Student: The target is bacterial large ribosomal subunit protein uL29: MAFTKKVKQVYQNMTIEELKKELDKLTKEYISMNIQKSVKAPDNPMKIRNTRRLIALIKTLIREKELGIRK

The starting minibinder is: SAETYAQVFIDKADDPLIPAKILAKFAIEHYRNFVTTVTTTAATTGATAATTAIREIKIMKKGLKKLAKKLSKRLSKKDLKEFLRALD

Predicted complex (target, then binder):
């Protein structure tokens, strides 16, 4: 599932420091959901997948900003 | 169970999108919480729970040592040392 343009813009406007804090938060949430999944079936399995996709987006944005490719 | 929790972290070590430092830090947080939980249960329940707690901690520790081996290429030497030290 692709993210909306509005969601992408929110993360694109964050600083590298803000993105790193968000990455830490989302990574912990993702692992927590996977632990819960091992105990019982998740209510929203798409949330787990979408969180992983969001982690990938944030990692890409951090890398681009560090290299000076993106403002 | 201890084995199931450790296995989730071990599985995520194979996922290159998951930052190794965050995974390691969170694994230690879960380990510490697990030890506290099983130790508290043993203190309030008795000797049989104490034997079970020792076994569960050993199982969790073994799993997280396996995690350390998987992350060894992705963590700094400093971070790997801190991880292993936290496991005793």
């Amino acid at each position: 599932m692709a993210f909306t343009k509005k969601v992408k813009q929110v993360y694109q406007n964050m600083t590298i420091e803000e993105l790193k804090k968000e990455l830490d938060k989302l990574t912990k949430e993702y692992i927590s959901m996977n632990i819960q999944k091992s105990v019982k079936a998740p209510d929203n399995p798409m949330k787990i997948r979408n969180t992983r996709r969001l982690i990938a987006l944030i990692k890409t944005l951090i890398r681009e900003k560090e290299l000076g490719i993106r403002k | 169970s201890a084995e199931t929790y450790a296995q989730v972290f071990i599985d995520k070590a194979d996922d290159p999108l998951i930052p190794a430092k965050i995974l390691a830090k969170f694994a230690i947080e879960h380990y510490r919480n697990f030890v506290t939980t099983v130790t508290t249960t043993a203190a309030t329940t008795g000797a049989t729970a104490a034997t079970t707690a020792i076994r569960e901690i050993k199982i969790m520790k073994k799993g997280l040592k396996k995690l350390a081996k998987k992350l060894s290429k992705r963590l700094s030497k400093k971070d790997l040392k801190e991880f292993l030290r936290a496991l005793d």

All structures and binding changes here are predicted, not measured. Binder D15 forms a salt bridge with target R52. Could D to Y at position 15 give a tighter hold?

Tutor: No, the predicted hold is far looser, with no reliable placement of the binder. Losing the charge pairing probably hurts.

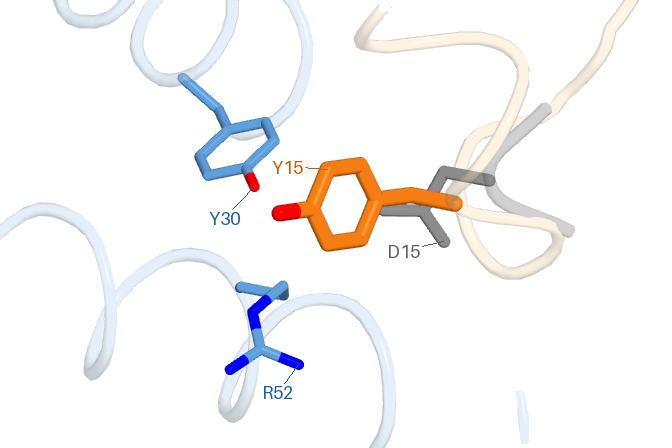
D to Y at position 15 near target Y30 and R52, with old side chain gray, new orange and target blue. In every panel, a dashed line is a polar contact in that particular model; the text goes by what most predictions agree on, which may be fewer bonds.

Student: Binder I22 rests against target L23, D24 and T27. How does I to Y at position 22 affect recognition?

Tutor: Predicted recognition suffers badly, and no clear binding mode emerges. The ring may be too bulky.

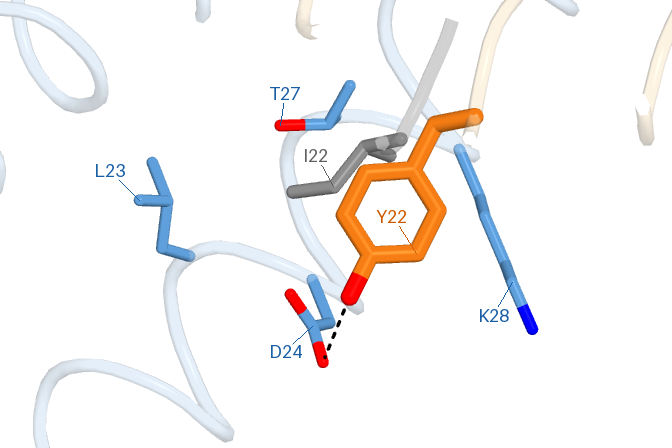
I to Y at position 22, with target L23, D24 and T27.

Student: Does affinity rise or fall with K to L at position 12, L to V at 17 and L to K at 84? K12 hydrogen-bonds to target Y30 and touches N34, L17 meets R52, A56 and K59, and L84 has no steady contact.

Tutor: Predicted affinity rises, making this the best design so far. L12 gives up the hydrogen bond but adds target I31, V17 adds I55, and K84 stays clear. Extra hydrophobic packing may explain it, though no edit can be credited alone.

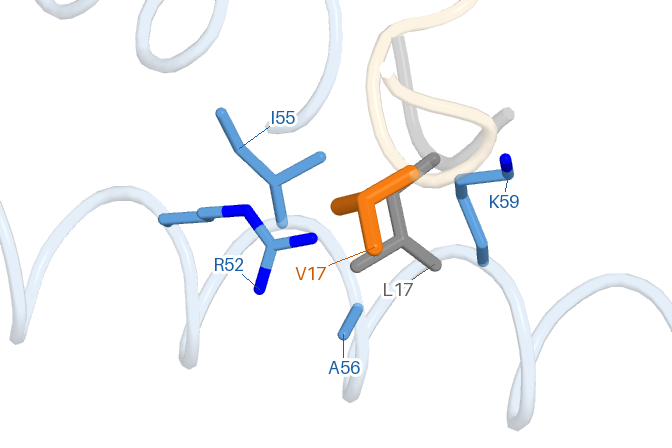
L to V at position 17, with target R52, I55, A56 and K59.

Student: Building on that, would D to W at position 15, I to R at 22 and F to Y at 26 stabilise the complex? The first two positions keep their earlier partners, and F26 lies against target K28 and I31.

Tutor: The modelled complex is far less stable, its arrangement uncertain. The lost salt bridge is one suspect among several.

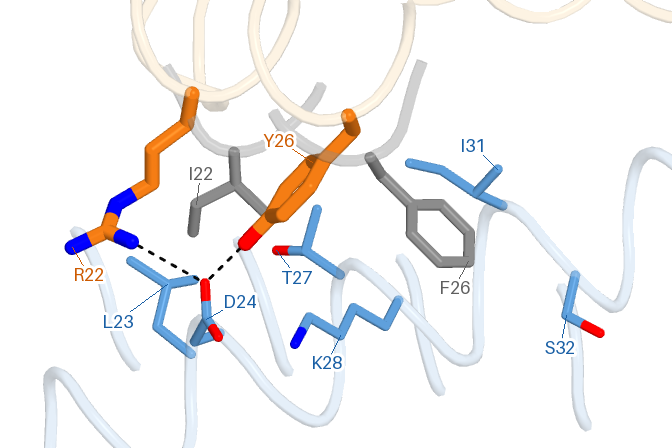
I to R at position 22 and F to Y at 26, with target D24, K28 and I31.

Student: Rate F to L at position 26 alone, beside target K28 and I31.

Tutor: Harmful, by prediction. L26 keeps both partners, but binder P19 loses target T27. Perhaps a flat ring seats the binder better.

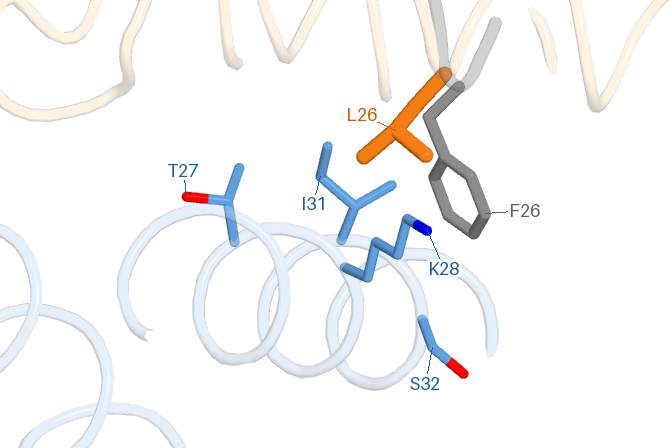
F to L at position 26, with target K28 and I31.

Student: Could P to Y at position 16, I to L at 18 and K to Q at 25 tighten the hold? P16's backbone hydrogen-bonds to target K59, I18 touches Y30, and K25 sits near the like-charged K28.

Tutor: No, the expected hold is much looser, without a dependable fit. Reshaping the loop may outweigh any relief of repulsion.

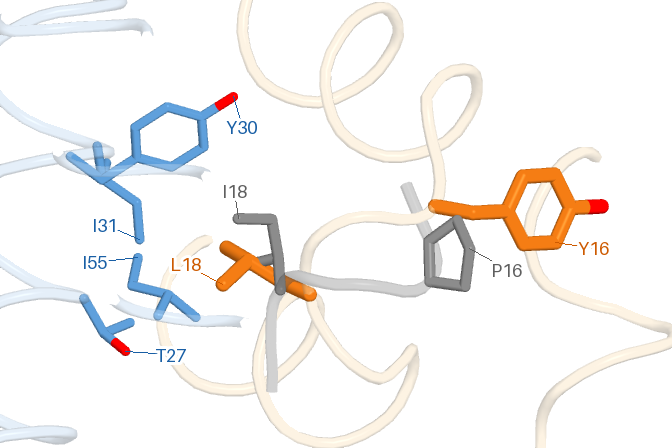
P to Y at position 16 and I to L at 18, with target Y30 and I55.

Student: What happens to recognition with Y to W at position 5, I to A at 18 and F to V at 26? The old residues contact target I35, Y30, and K28 with I31, respectively.

Tutor: Predicted recognition suffers greatly. W5 has no steady partner, A18 only grazes target T27, and V26 keeps its contacts. Binder D15 gains a hydrogen bond to Y30, but I22 loses target L23. Thinner packing overall is the likely cause.

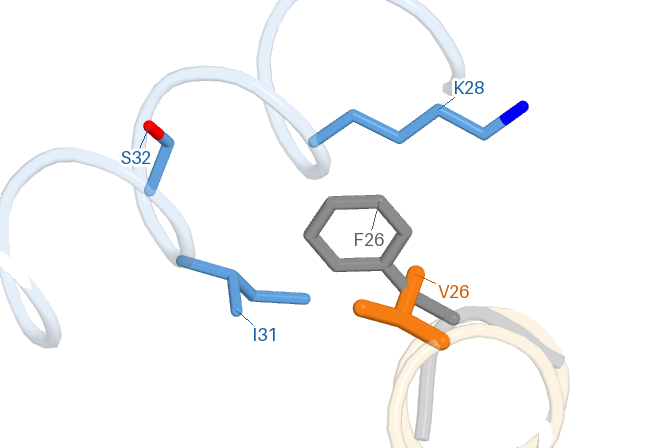
F to V at position 26, with target K28 and I31.

Student: Is affinity gained or lost with Y to R at position 5, V to Y at 8 and P to E at 19? Y5 touches target I35, V8 meets N34 and I35, and P19 meets L23, T27 and I55.

Tutor: Much is lost in the prediction, and the binder finds no convincing position. Charges probably suit these largely hydrophobic spots poorly.

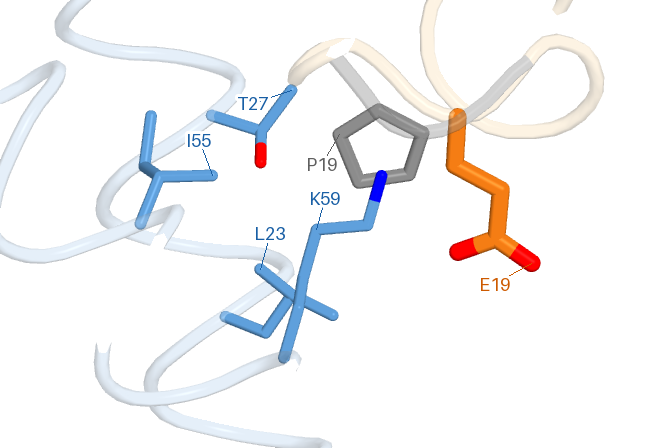
P to E at position 19, with target L23, T27 and I55.

Student: Would D to G at position 15, L to M at 23 and E to T at 29 make the complex more or less stable? D15 pairs with target R52, binder L23 touches I31, and E29 brushes K28.

Tutor: Far less stable in the model, with no trustworthy arrangement. Again the salt bridge is removed, though the other edits could contribute.

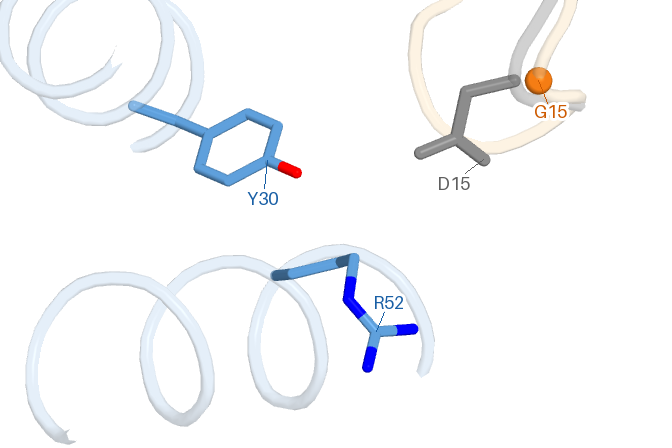
D to G at position 15, with target Y30 and R52.

Student: Rate F to L at position 9, where the ring lies on target I31 and I35.

Tutor: Beneficial, by prediction, and this becomes the best design so far. L9 only skims I31, while binder F26 now reaches I35. The smaller residue may let its neighbours settle closer.

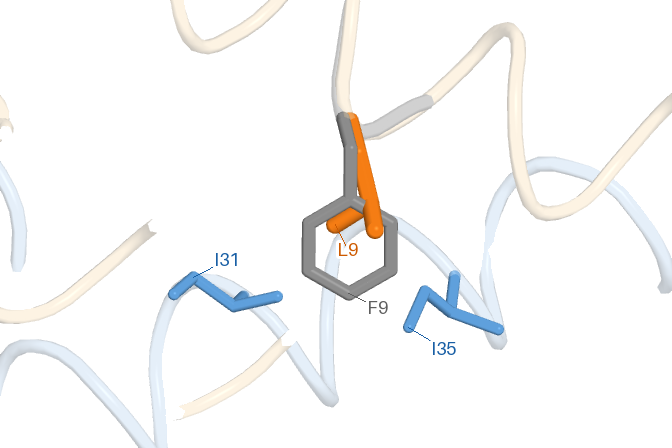
F to L at position 9, with target I31 and I35.

Student: From there, could V to D at position 17 tighten the hold? V17 packs against target R52, I55 and A56, and its backbone hydrogen-bonds to K59.

Tutor: No, the predicted hold is looser. D17 gains a salt bridge with R52 but loses I55. Hydrophobic contact seems worth more here.

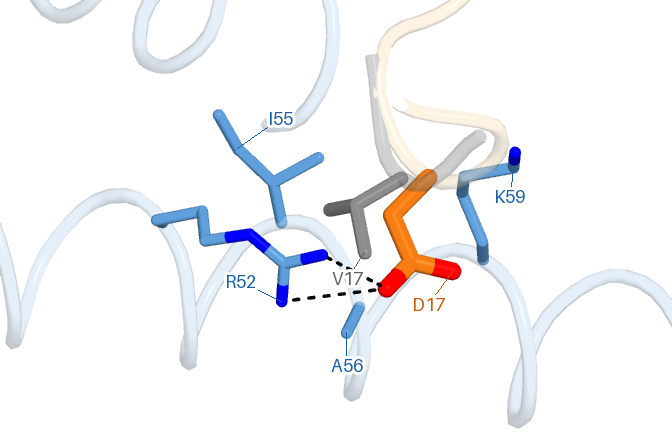
V to D at position 17, with target R52, I55 and A56.

Student: How is recognition affected by L to Y at position 12, I to F at 22 and F to L at 26? L12 touches target Y30, I31 and N34; I22 meets L23, D24 and T27; F26 covers K28, I31 and I35.

Tutor: Predicted recognition drops sharply, leaving the placement unresolved. The added rings may crowd the interface, and L26 was already unfavourable alone.

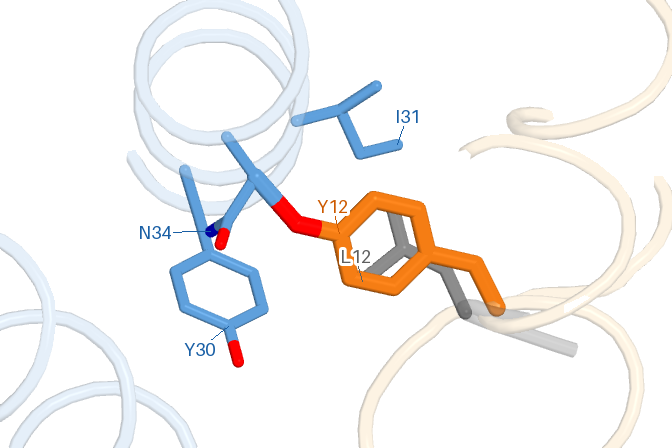
L to Y at position 12, with target Y30, I31 and N34.

Student: Does P to G at position 19, against target L23 and T27, gain or lose affinity?

Tutor: It loses a great deal of predicted affinity. G19 merely brushes target K59, binder L12 loses Y30, and I22 loses target L23. Proline probably supplies both packing and loop rigidity.

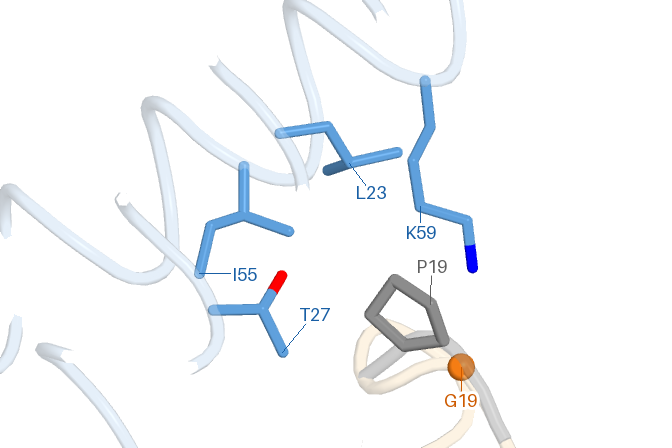
P to G at position 19, with target L23, T27 and K59.

Student: Would L to M at position 12, among target Y30, I31 and N34, change stability?

Tutor: The modelled complex is about equally stable. M12 keeps all three partners, plausibly because it is similarly hydrophobic and flexible. L12 stays.

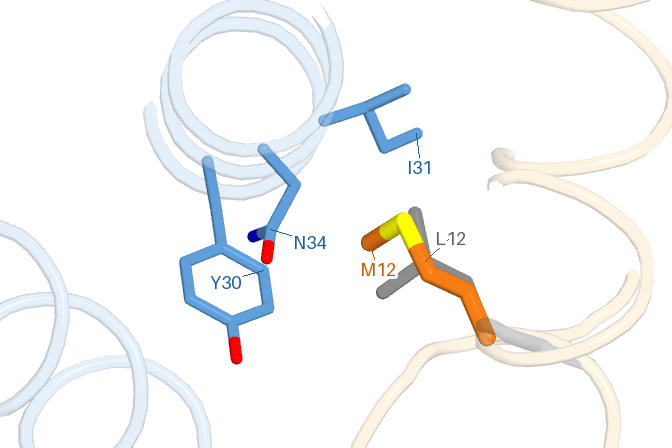
L to M at position 12, with target Y30, I31 and N34.

Student: Rate L to Y at position 12 alone, in that same spot.

Tutor: Very harmful, by prediction. Y12 keeps those partners and hydrogen-bonds to N34, but binder V8, P19 and L23 lose target N34, T27 and I31, respectively. The ring seems to wedge the surfaces apart.

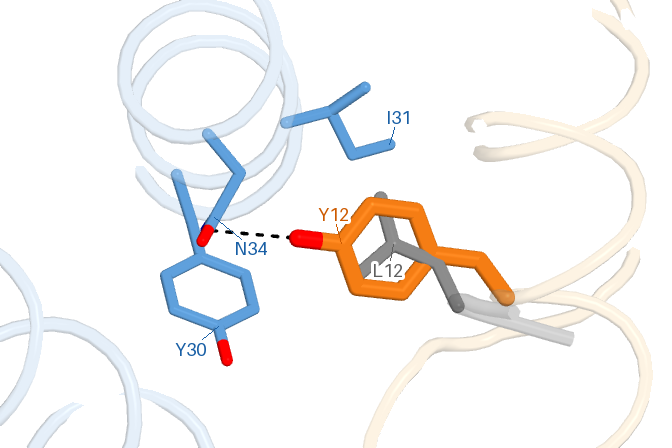
L to Y at position 12, with target Y30, I31 and N34.

Student: Could F to H at position 26, over target K28, I31 and I35, tighten the hold?

Tutor: No, the predicted hold stays similar, so F26 remains. H26 touches only I31, and binder L12 loses N34. The contacts don't explain this tolerance, though keeping a flat ring might.

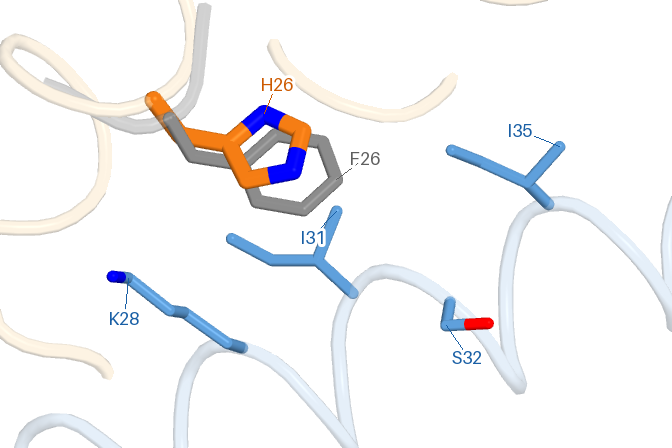
F to H at position 26, with target K28, I31 and I35.

Student: What does I to V at position 22, beside target L23, D24 and T27, do to recognition?

Tutor: Predicted recognition suffers. V22 retains only T27, so valine is probably too short.

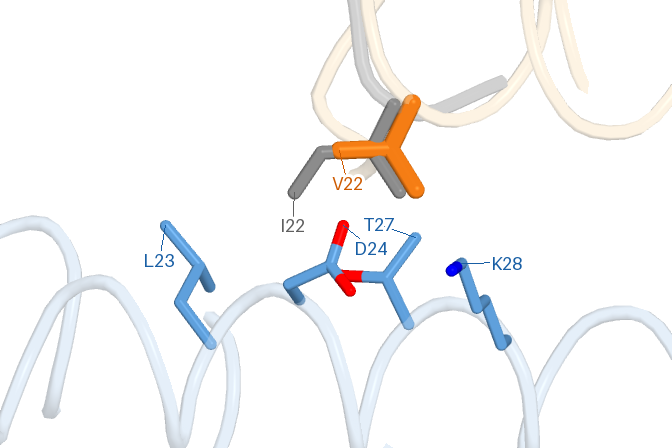
I to V at position 22, with target L23, D24 and T27.

Student: Does V to H at position 17, against target R52, I55 and A56, gain or lose affinity?

Tutor: Predicted affinity falls steeply. H17 keeps R52, A56 and the backbone bond to K59 but, like aspartate, loses I55. A polar ring apparently fits this patch poorly.

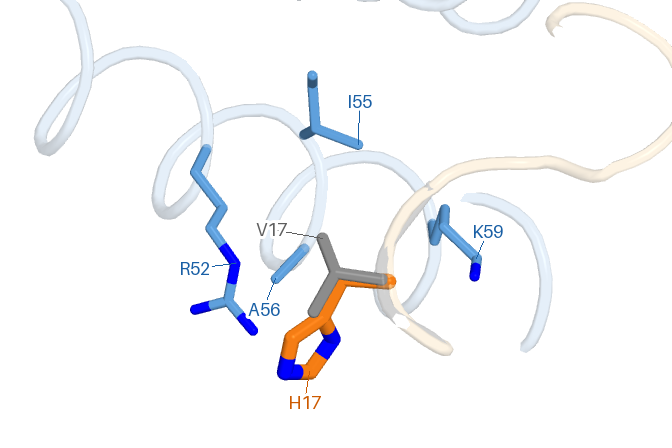
V to H at position 17, with target R52, I55 and A56.

Student: Which design is best overall, and what does this target want?

Tutor: It carries K to L at position 12, L to V at 17, L to K at 84 and F to L at 9, and is predicted to bind far better than the start: SAETYAQVLIDLADDPVIPAKILAKFAIEHYRNFVTTVTTTAATTGATAATTAIREIKIMKKGLKKLAKKLSKRLSKKDLKEFKRALD

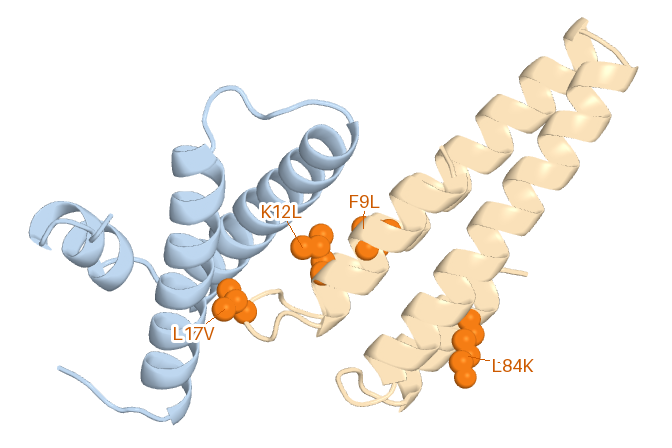
The final complex, target pale blue and binder pale orange, with changed side chains as orange spheres.

The predictions favor closely fitted hydrophobic side chains along the target's helices. On the binder, that means leucine or methionine at 12 against Y30, I31 and N34, valine at 17 reaching I55, and proline at 19 and isoleucine at 22 against target L23 and T27. They also favor a ring at 26 over I31, leucine over phenylalanine at 9, and aspartate at 15 paired with R52. Binder Y5, V8, P16, I18 and L23 complete the interface, though none is tested alone.

They disfavor large rings at 12 and 22, polar residues at 17, and trimming 19 or 22. A new hydrogen bond or salt bridge does not appear to repay lost packing here.